A nanobody against a chagasin-domain protein

A phenylalanine follows two prolines in the N-terminal loop of our target, a proteinase inhibitor I42 chagasin domain-containing protein from Methylobacteriaceae. That aromatic ring is our landmark. Every structure and outcome you will see comes from computation, and none has been measured.

Here is the target: MPRQPPFEALAETTGHVGEPLTVELKGGGGTGFVWQPQTPLPETVKLDKEYVVPDPEHGMGGAGKEKLTFSFAQPGHYELAFGFVSPSGDRIVENAILRFEIE

And here is the starting nanobody: EVQLVESGGGLVQTGGSLRLSCTASGSLSSIKHMGWYRQVPGTQYELVAGIFSGGTITYEDSVKGRFTISRDNAKNTLYLQMNSLKPEDTGMYYCAGYQSATRENSWGQGTQVTVSS

Folding the sequences together gives this model.
Amino acid sequence: MPRQPPFEALAETTGHVGEPLTVELKGGGGTGFVWQPQTPLPETVKLDKEYVVPDPEHGMGGAGKEKLTFSFAQPGHYELAFGFVSPSGDRIVENAILRFEIE
Amino acid sequence: EVQLVESGGGLVQTGGSLRLSCTASGSLSSIKHMGWYRQVPGTQYELVAGIFSGGTITYEDSVKGRFTISRDNAKNTLYLQMNSLKPEDTGMYYCAGYQSATRENSWGQGTQVTVSS
């Protein structure tokens, strides 16, 4: 039986319609793995992704972060599934559940 | 807390088929995200197939066209139909679910799939 959870569930992010909201996830660190939505995002949800290189002072071992910035055109509760996907798309090695409460 | 129990694994030859089942002890309808993971011991888990909120289905590219995930809410069961099996499909297959109301994960105990050449 696996010792880690099958879905990484991050803390809920709260915000407002039109407010850019950022979530940081682990980066691929040269492997080319990237976070991709596992379901199509609603048209009312915008996503911008950025790879952030590791801070040399904190010794991140060459691994950076993937910074996902969301904005929502409608209020509500959102629960979005993402996968950590190989460059070819043939492997999905992690899943994350990103939750938002938008006022 | 919902318990998940897998069945249907076994030994098959290359080109064969198996159907995996995952039965929930509670209501499967309370689980928005679920799927089948597989692992060869000593390797990283990978999602083989998932059903996500809204009924969206995702497959790993390596199984597309060969595997079909489905859900029967009346029977409280998640299925994985595996056709055209290859030796690289060998591994322990786990049913998994995320329960949005409790924000908790559940694993099944796993079922072994072995594909011989």

We number each chain sequentially, without an antibody numbering scheme. The nanobody's framework and CDR3 meet the target's N-terminal loop around F7, while CDR2 lies against target Q38 and T39. Substitutions are always in the nanobody, and each candidate is made from, and compared with, the best design so far, which we call the template.

1. We begin with T56Q in CDR2, where the threonine rests against target T39. Predicted binding is essentially unchanged. Glutamine keeps that contact, and elsewhere nanobody F52 picks up target F7 and nanobody W107 picks up target M1. Either polar side chain seems acceptable, and the template stays.

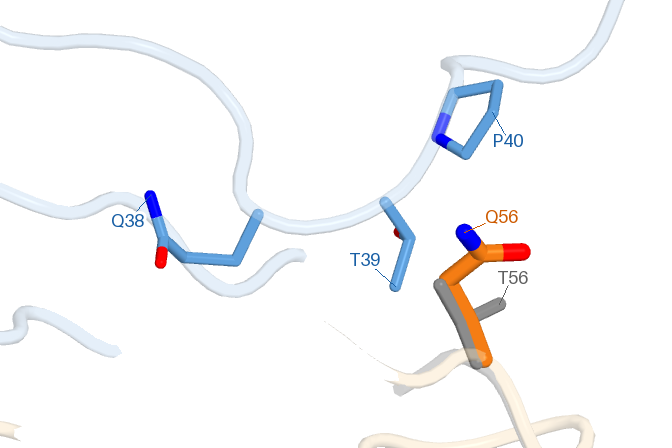
T56Q beside target Q38, T39 and P40, with the old side chain gray, the new one orange and the target's residues blue. Only one of the repeated predictions is pictured each time, with dashes for its possible hydrogen bonds; the text goes by what most predictions agree on, which may be fewer bonds.

2. Y59H replaces a CDR2 tyrosine that only grazes target I92. By the score, it is a tie. Histidine makes no lasting contact, but there was probably little to lose.

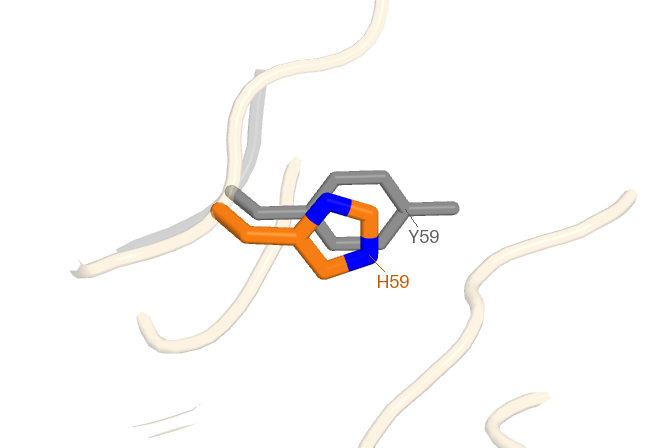
Y59H, with no target residue close enough to draw.

3. K32S shortens a CDR1 lysine in marginal contact with target E79. This is predicted to strengthen binding, and it becomes the template. Serine is just as marginal, while nanobody F52 gains contact with target F7. Perhaps a smaller residue lets the loops settle, though the local contacts offer no explanation.

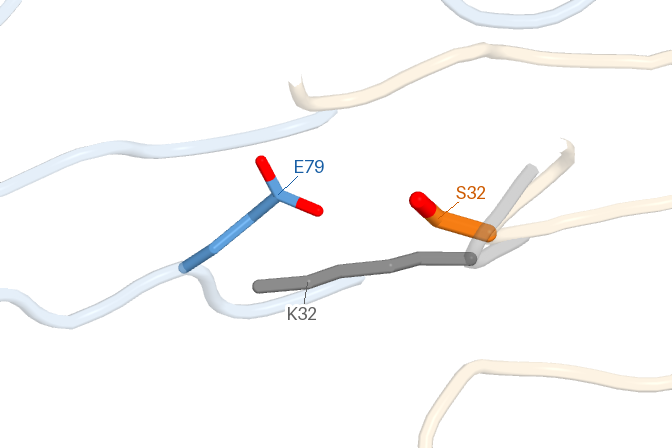
K32S with target E79.

4. Now take F52I in CDR2, where the ring lies against target F7, Q38, T39 and A81. The candidate is far inferior by the score, and the complex can no longer be modelled reliably. A short, branched side chain probably cannot span what the flat ring covers.

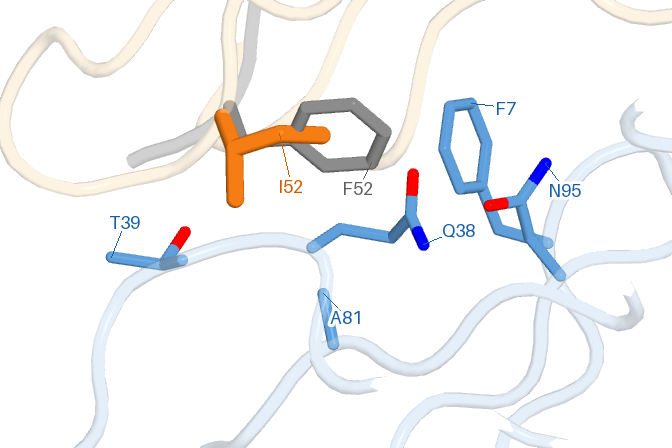
F52I among target F7, Q38, T39, A81 and N95.

5. F52L puts leucine in place of the same ring, facing the same target patch. Predicted binding weakens sharply, with no trustworthy placement of the nanobody. Hydrophobicity alone appears insufficient, which points to shape and reach.

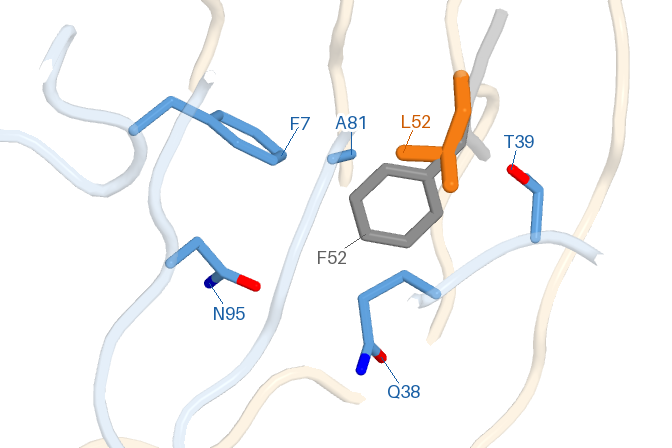
F52L among target F7, Q38, T39, A81 and N95.

6. Next door, S53H enlarges a serine that brushes target T39. The score hardly moves. Histidine also just brushes T39, and nanobody Y94 loses target M1. Position 53 seems peripheral, and we keep serine.

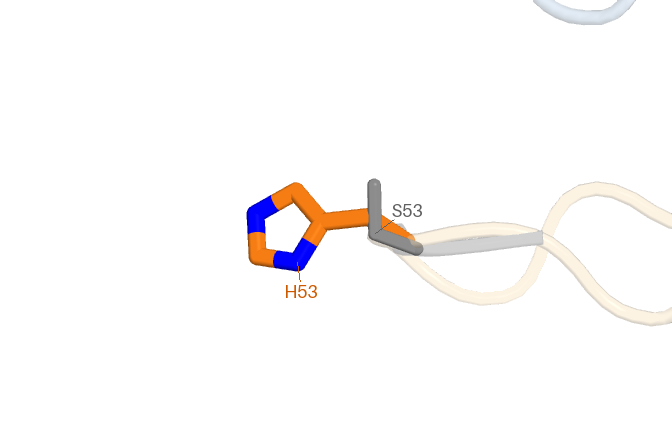
S53H, with no target residue near enough to show.

7. We move to CDR3 for N105M. The asparagine sits against target P5, P6 and F7 and hydrogen-bonds to the backbone of F7. The substitution is predicted to weaken binding greatly, leaving the binding mode uncertain. Methionine has no amide to make that bond, a likely cause.

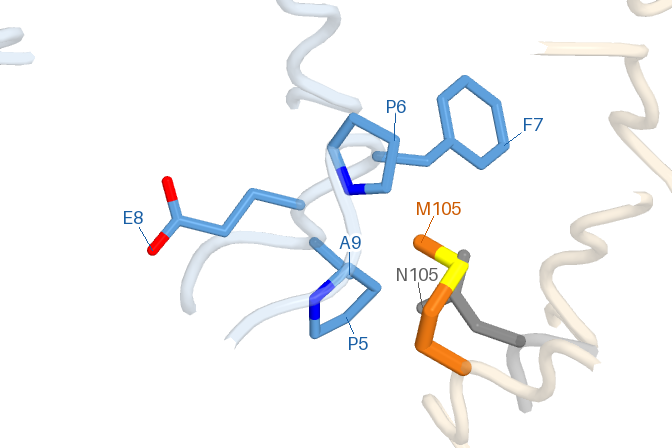
N105M along target P5, P6, F7, E8 and A9.

8. This candidate combines F52T, at the ring covering target F7, Q38, T39 and A81, with S100H, at a CDR3 serine hydrogen-bonded to target E79. It is much inferior by the score, and no dependable complex emerges. Given candidates 4 and 5, losing the ring could suffice, so we cannot judge histidine separately.

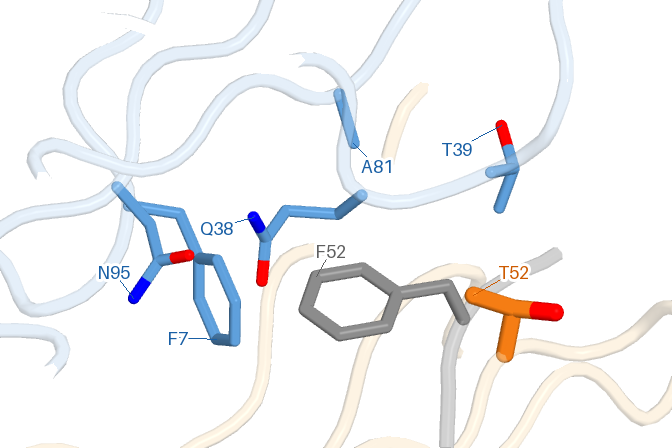
F52T laid onto the earlier design's pose, with target F7, Q38, T39, A81 and N95.

9. T58L changes a CDR2 threonine that now only skims target Q38 and I92, and N105V changes the asparagine bonded to the backbone of target F7. Together they are predicted to weaken binding severely, and the nanobody's position becomes unclear. Valine, like methionine, lacks a hydrogen-bonding side chain, although leucine may share the blame.

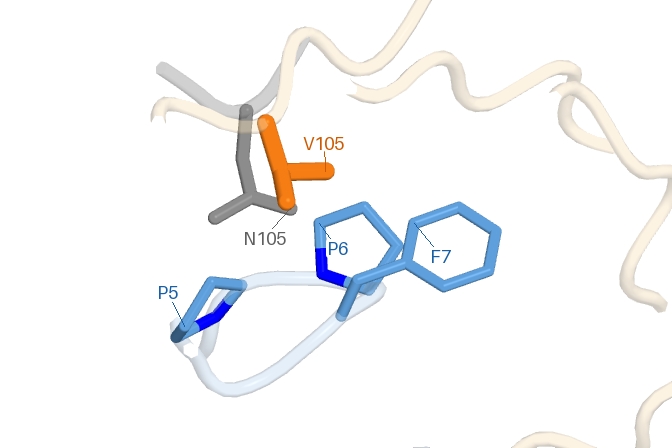
N105V laid onto the earlier design's pose, with target P5, P6 and F7.

10. N105R offers a long, charged side chain where asparagine meets target P5, P6 and F7. The result is inferior by the score. Arginine keeps P5 and forms a salt bridge with target E8, but gives up P6 and F7, including the backbone bond. Nanobody Y37 gains contact with target F7 while losing its bond to the P6 backbone, and nanobody Y98 loses target A9. A salt bridge apparently cannot replace the close fit of a small amide.

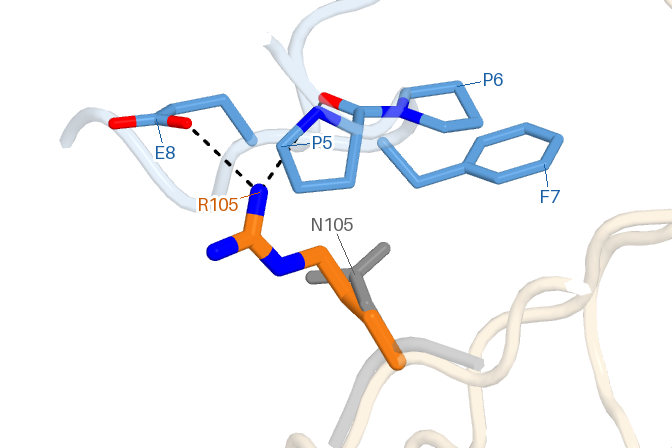
N105R beside target P5, P6, F7 and E8.

11. Here T56Q is paired with T58N. The first threonine touches target T39, and the second lies at the fringe of target Q38 and I92. The pair is predicted to strengthen binding and joins the template. Q56 reaches target T39 and P40, and N58 hydrogen-bonds to target Q38, although nanobody F52 loses target F7 and nanobody Y94 loses target M1. Since T56Q made no difference earlier, the new bond is a plausible cause, but T58N is never tested alone.

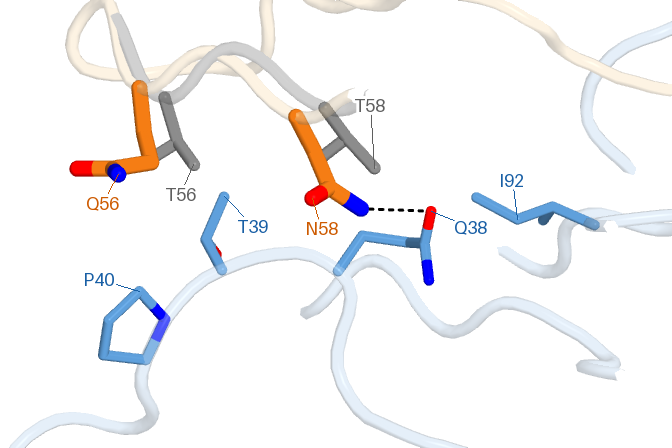
T56Q and T58N with target Q38, T39, P40 and I92.

12. F52R replaces the ring over target Q38, T39 and A81, while N58L replaces the asparagine bonded to Q38. Binding is predicted to weaken. Arginine touches target F7, T39 and A81 and hydrogen-bonds to target Q38 and N95, whereas leucine merely leans on Q38. Nanobody D61 and S62 also lose bonds to the backbone of target G89 and D90. Arginine's length and flat tip may stand in for the ring well enough to preserve a docked arrangement, but we cannot apportion the loss.

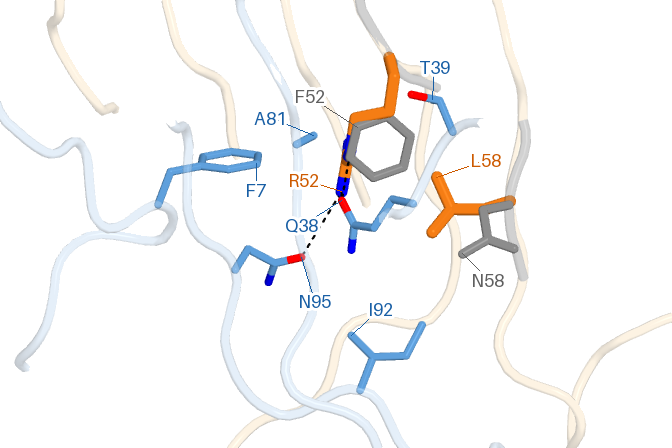
F52R and N58L with target F7, Q38, T39, A81, I92 and N95.

13. A101S adds a hydroxyl to a CDR3 alanine that has no regular partner on the target. The candidate scores level with the template. Serine finds no partner either, which presumably explains the indifference.

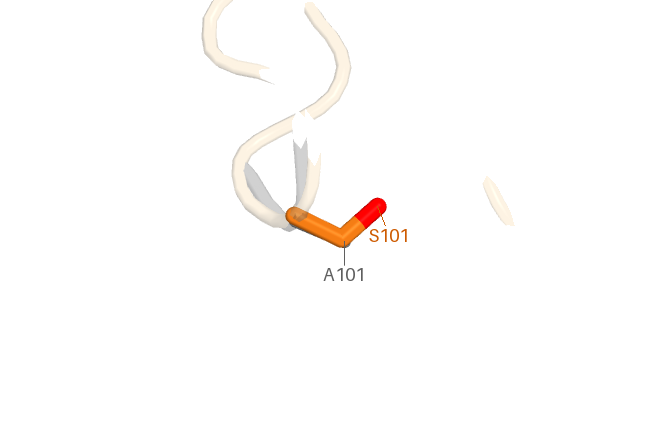
A101S, with no target residue within drawing range.

14. I57K puts a charge on a CDR2 position with no persistent target contact. This one is superior by the score, and we carry it forward. Lysine also stays clear of the target, but its neighbor N58 gains a hydrogen bond to the backbone of target Q38. The benefit may be indirect, through the way CDR2 sits.

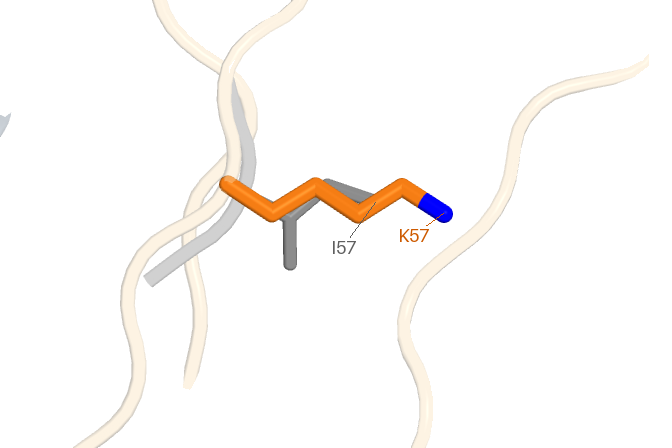
I57K, with no target residue close enough to draw.

15. Back in CDR3, A96V enlarges an alanine resting on target P6, and S100K replaces the serine bonded to target E79. Predicted binding weakens drastically, with no credible docking. Valine may crowd the proline, or lysine may be too long for the serine's place despite its complementary charge.

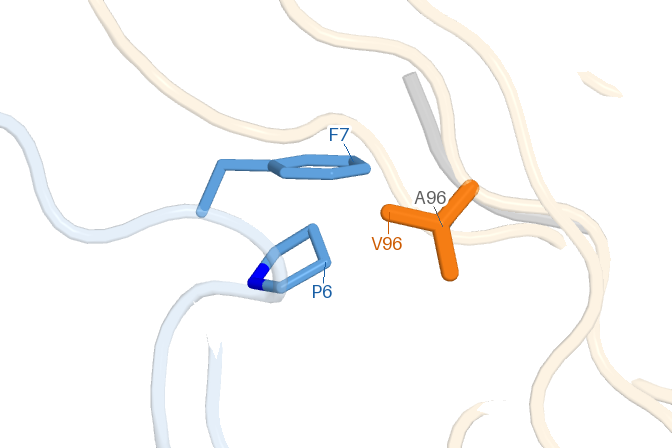
A96V laid onto the earlier design's pose, with target P6 and F7.

16. Q56T restores threonine against target T39, and A96M lengthens the alanine against target P6. By the score, the pair is far inferior, and its arrangement on the target is unresolved. Earlier templates tolerate T56, so suspicion falls on methionine, again suggesting little room beside the proline.

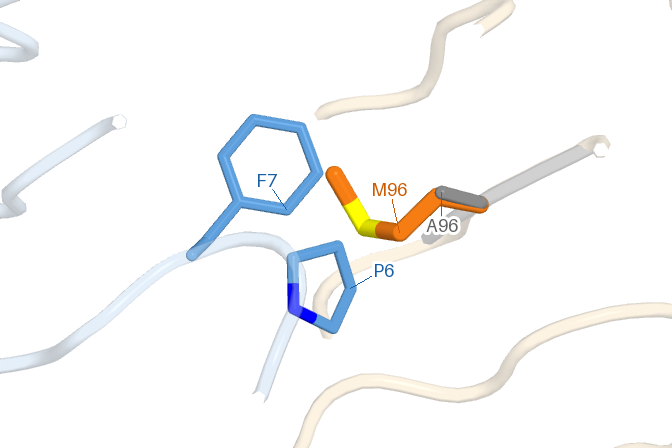
A96M laid onto the earlier design's pose, with target P6 and F7.

17. G54R installs arginine at a CDR2 glycine that does not consistently touch the target. Predicted binding holds about steady, and the template is retained. Arginine makes no stable contact and probably faces solvent.

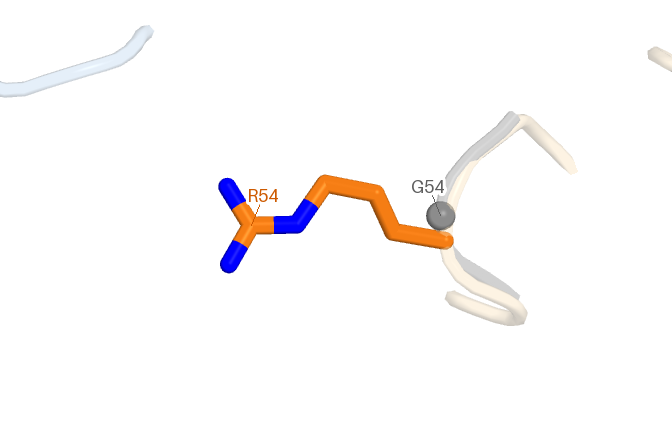
G54R, with no target residue near enough to show.

18. Y59S trims the tyrosine at the edge of target I92, and S100N alters the serine bonded to target E79. The combination is predicted to weaken binding heavily, and no convincing complex forms. Position 59 accepts histidine, so asparagine is a suspect, but serine at 59 could also unsettle the nanobody.

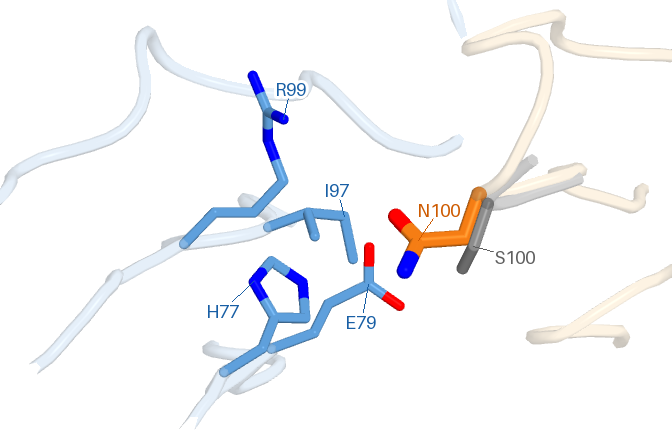
S100N laid onto the earlier design's pose, with target H77, E79, I97 and R99.

The best design overall is candidate 14, carrying K32S, T56Q, I57K and T58N. It is far superior to the start by the score, although its predicted interface is only moderately confident.

Here is its sequence: EVQLVESGGGLVQTGGSLRLSCTASGSLSSISHMGWYRQVPGTQYELVAGIFSGGQKNYEDSVKGRFTISRDNAKNTLYLQMNSLKPEDTGMYYCAGYQSATRENSWGQGTQVTVSS

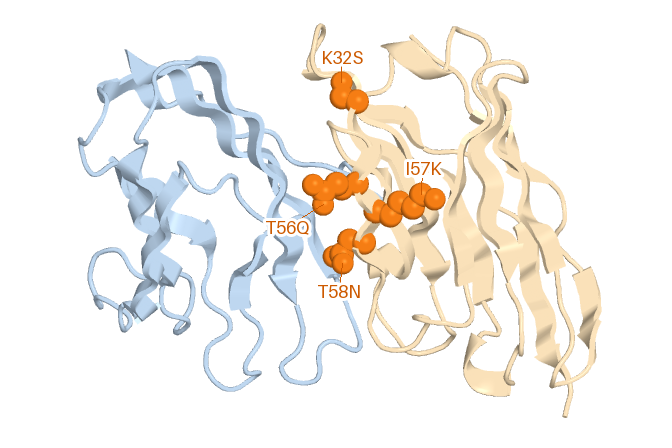
The final complex, with the target pale blue, the binder pale orange and the side chains that differ from the start as orange spheres.

So what does this target want? Along its N-terminal loop, the predictions favor a close fit: nanobody N105 bonding to the F7 backbone, and a small residue, probably alanine, at 96 against target P6. Nanobody H33, Y37, Y98 and W107 surround this loop, while nanobody E46, L47 and E60 to S62 engage target G89 to I92. These surrounding contacts persist, though no candidate tests them directly.

Around target Q38, T39 and A81, the predictions favor an aromatic ring at nanobody position 52 and polar side chains at 56 and 58, with N58 bonding to Q38. Near target E79 they favor keeping nanobody S100, though it is only ever changed alongside another residue. Nanobody S32 and K57 appear to help indirectly, while 53, 54, 59 and 101 each tolerate a substitution without gain. What the predictions discourage is an aliphatic side chain at 52, losing the amide at 105 and, less certainly, added bulk at 96 or 100.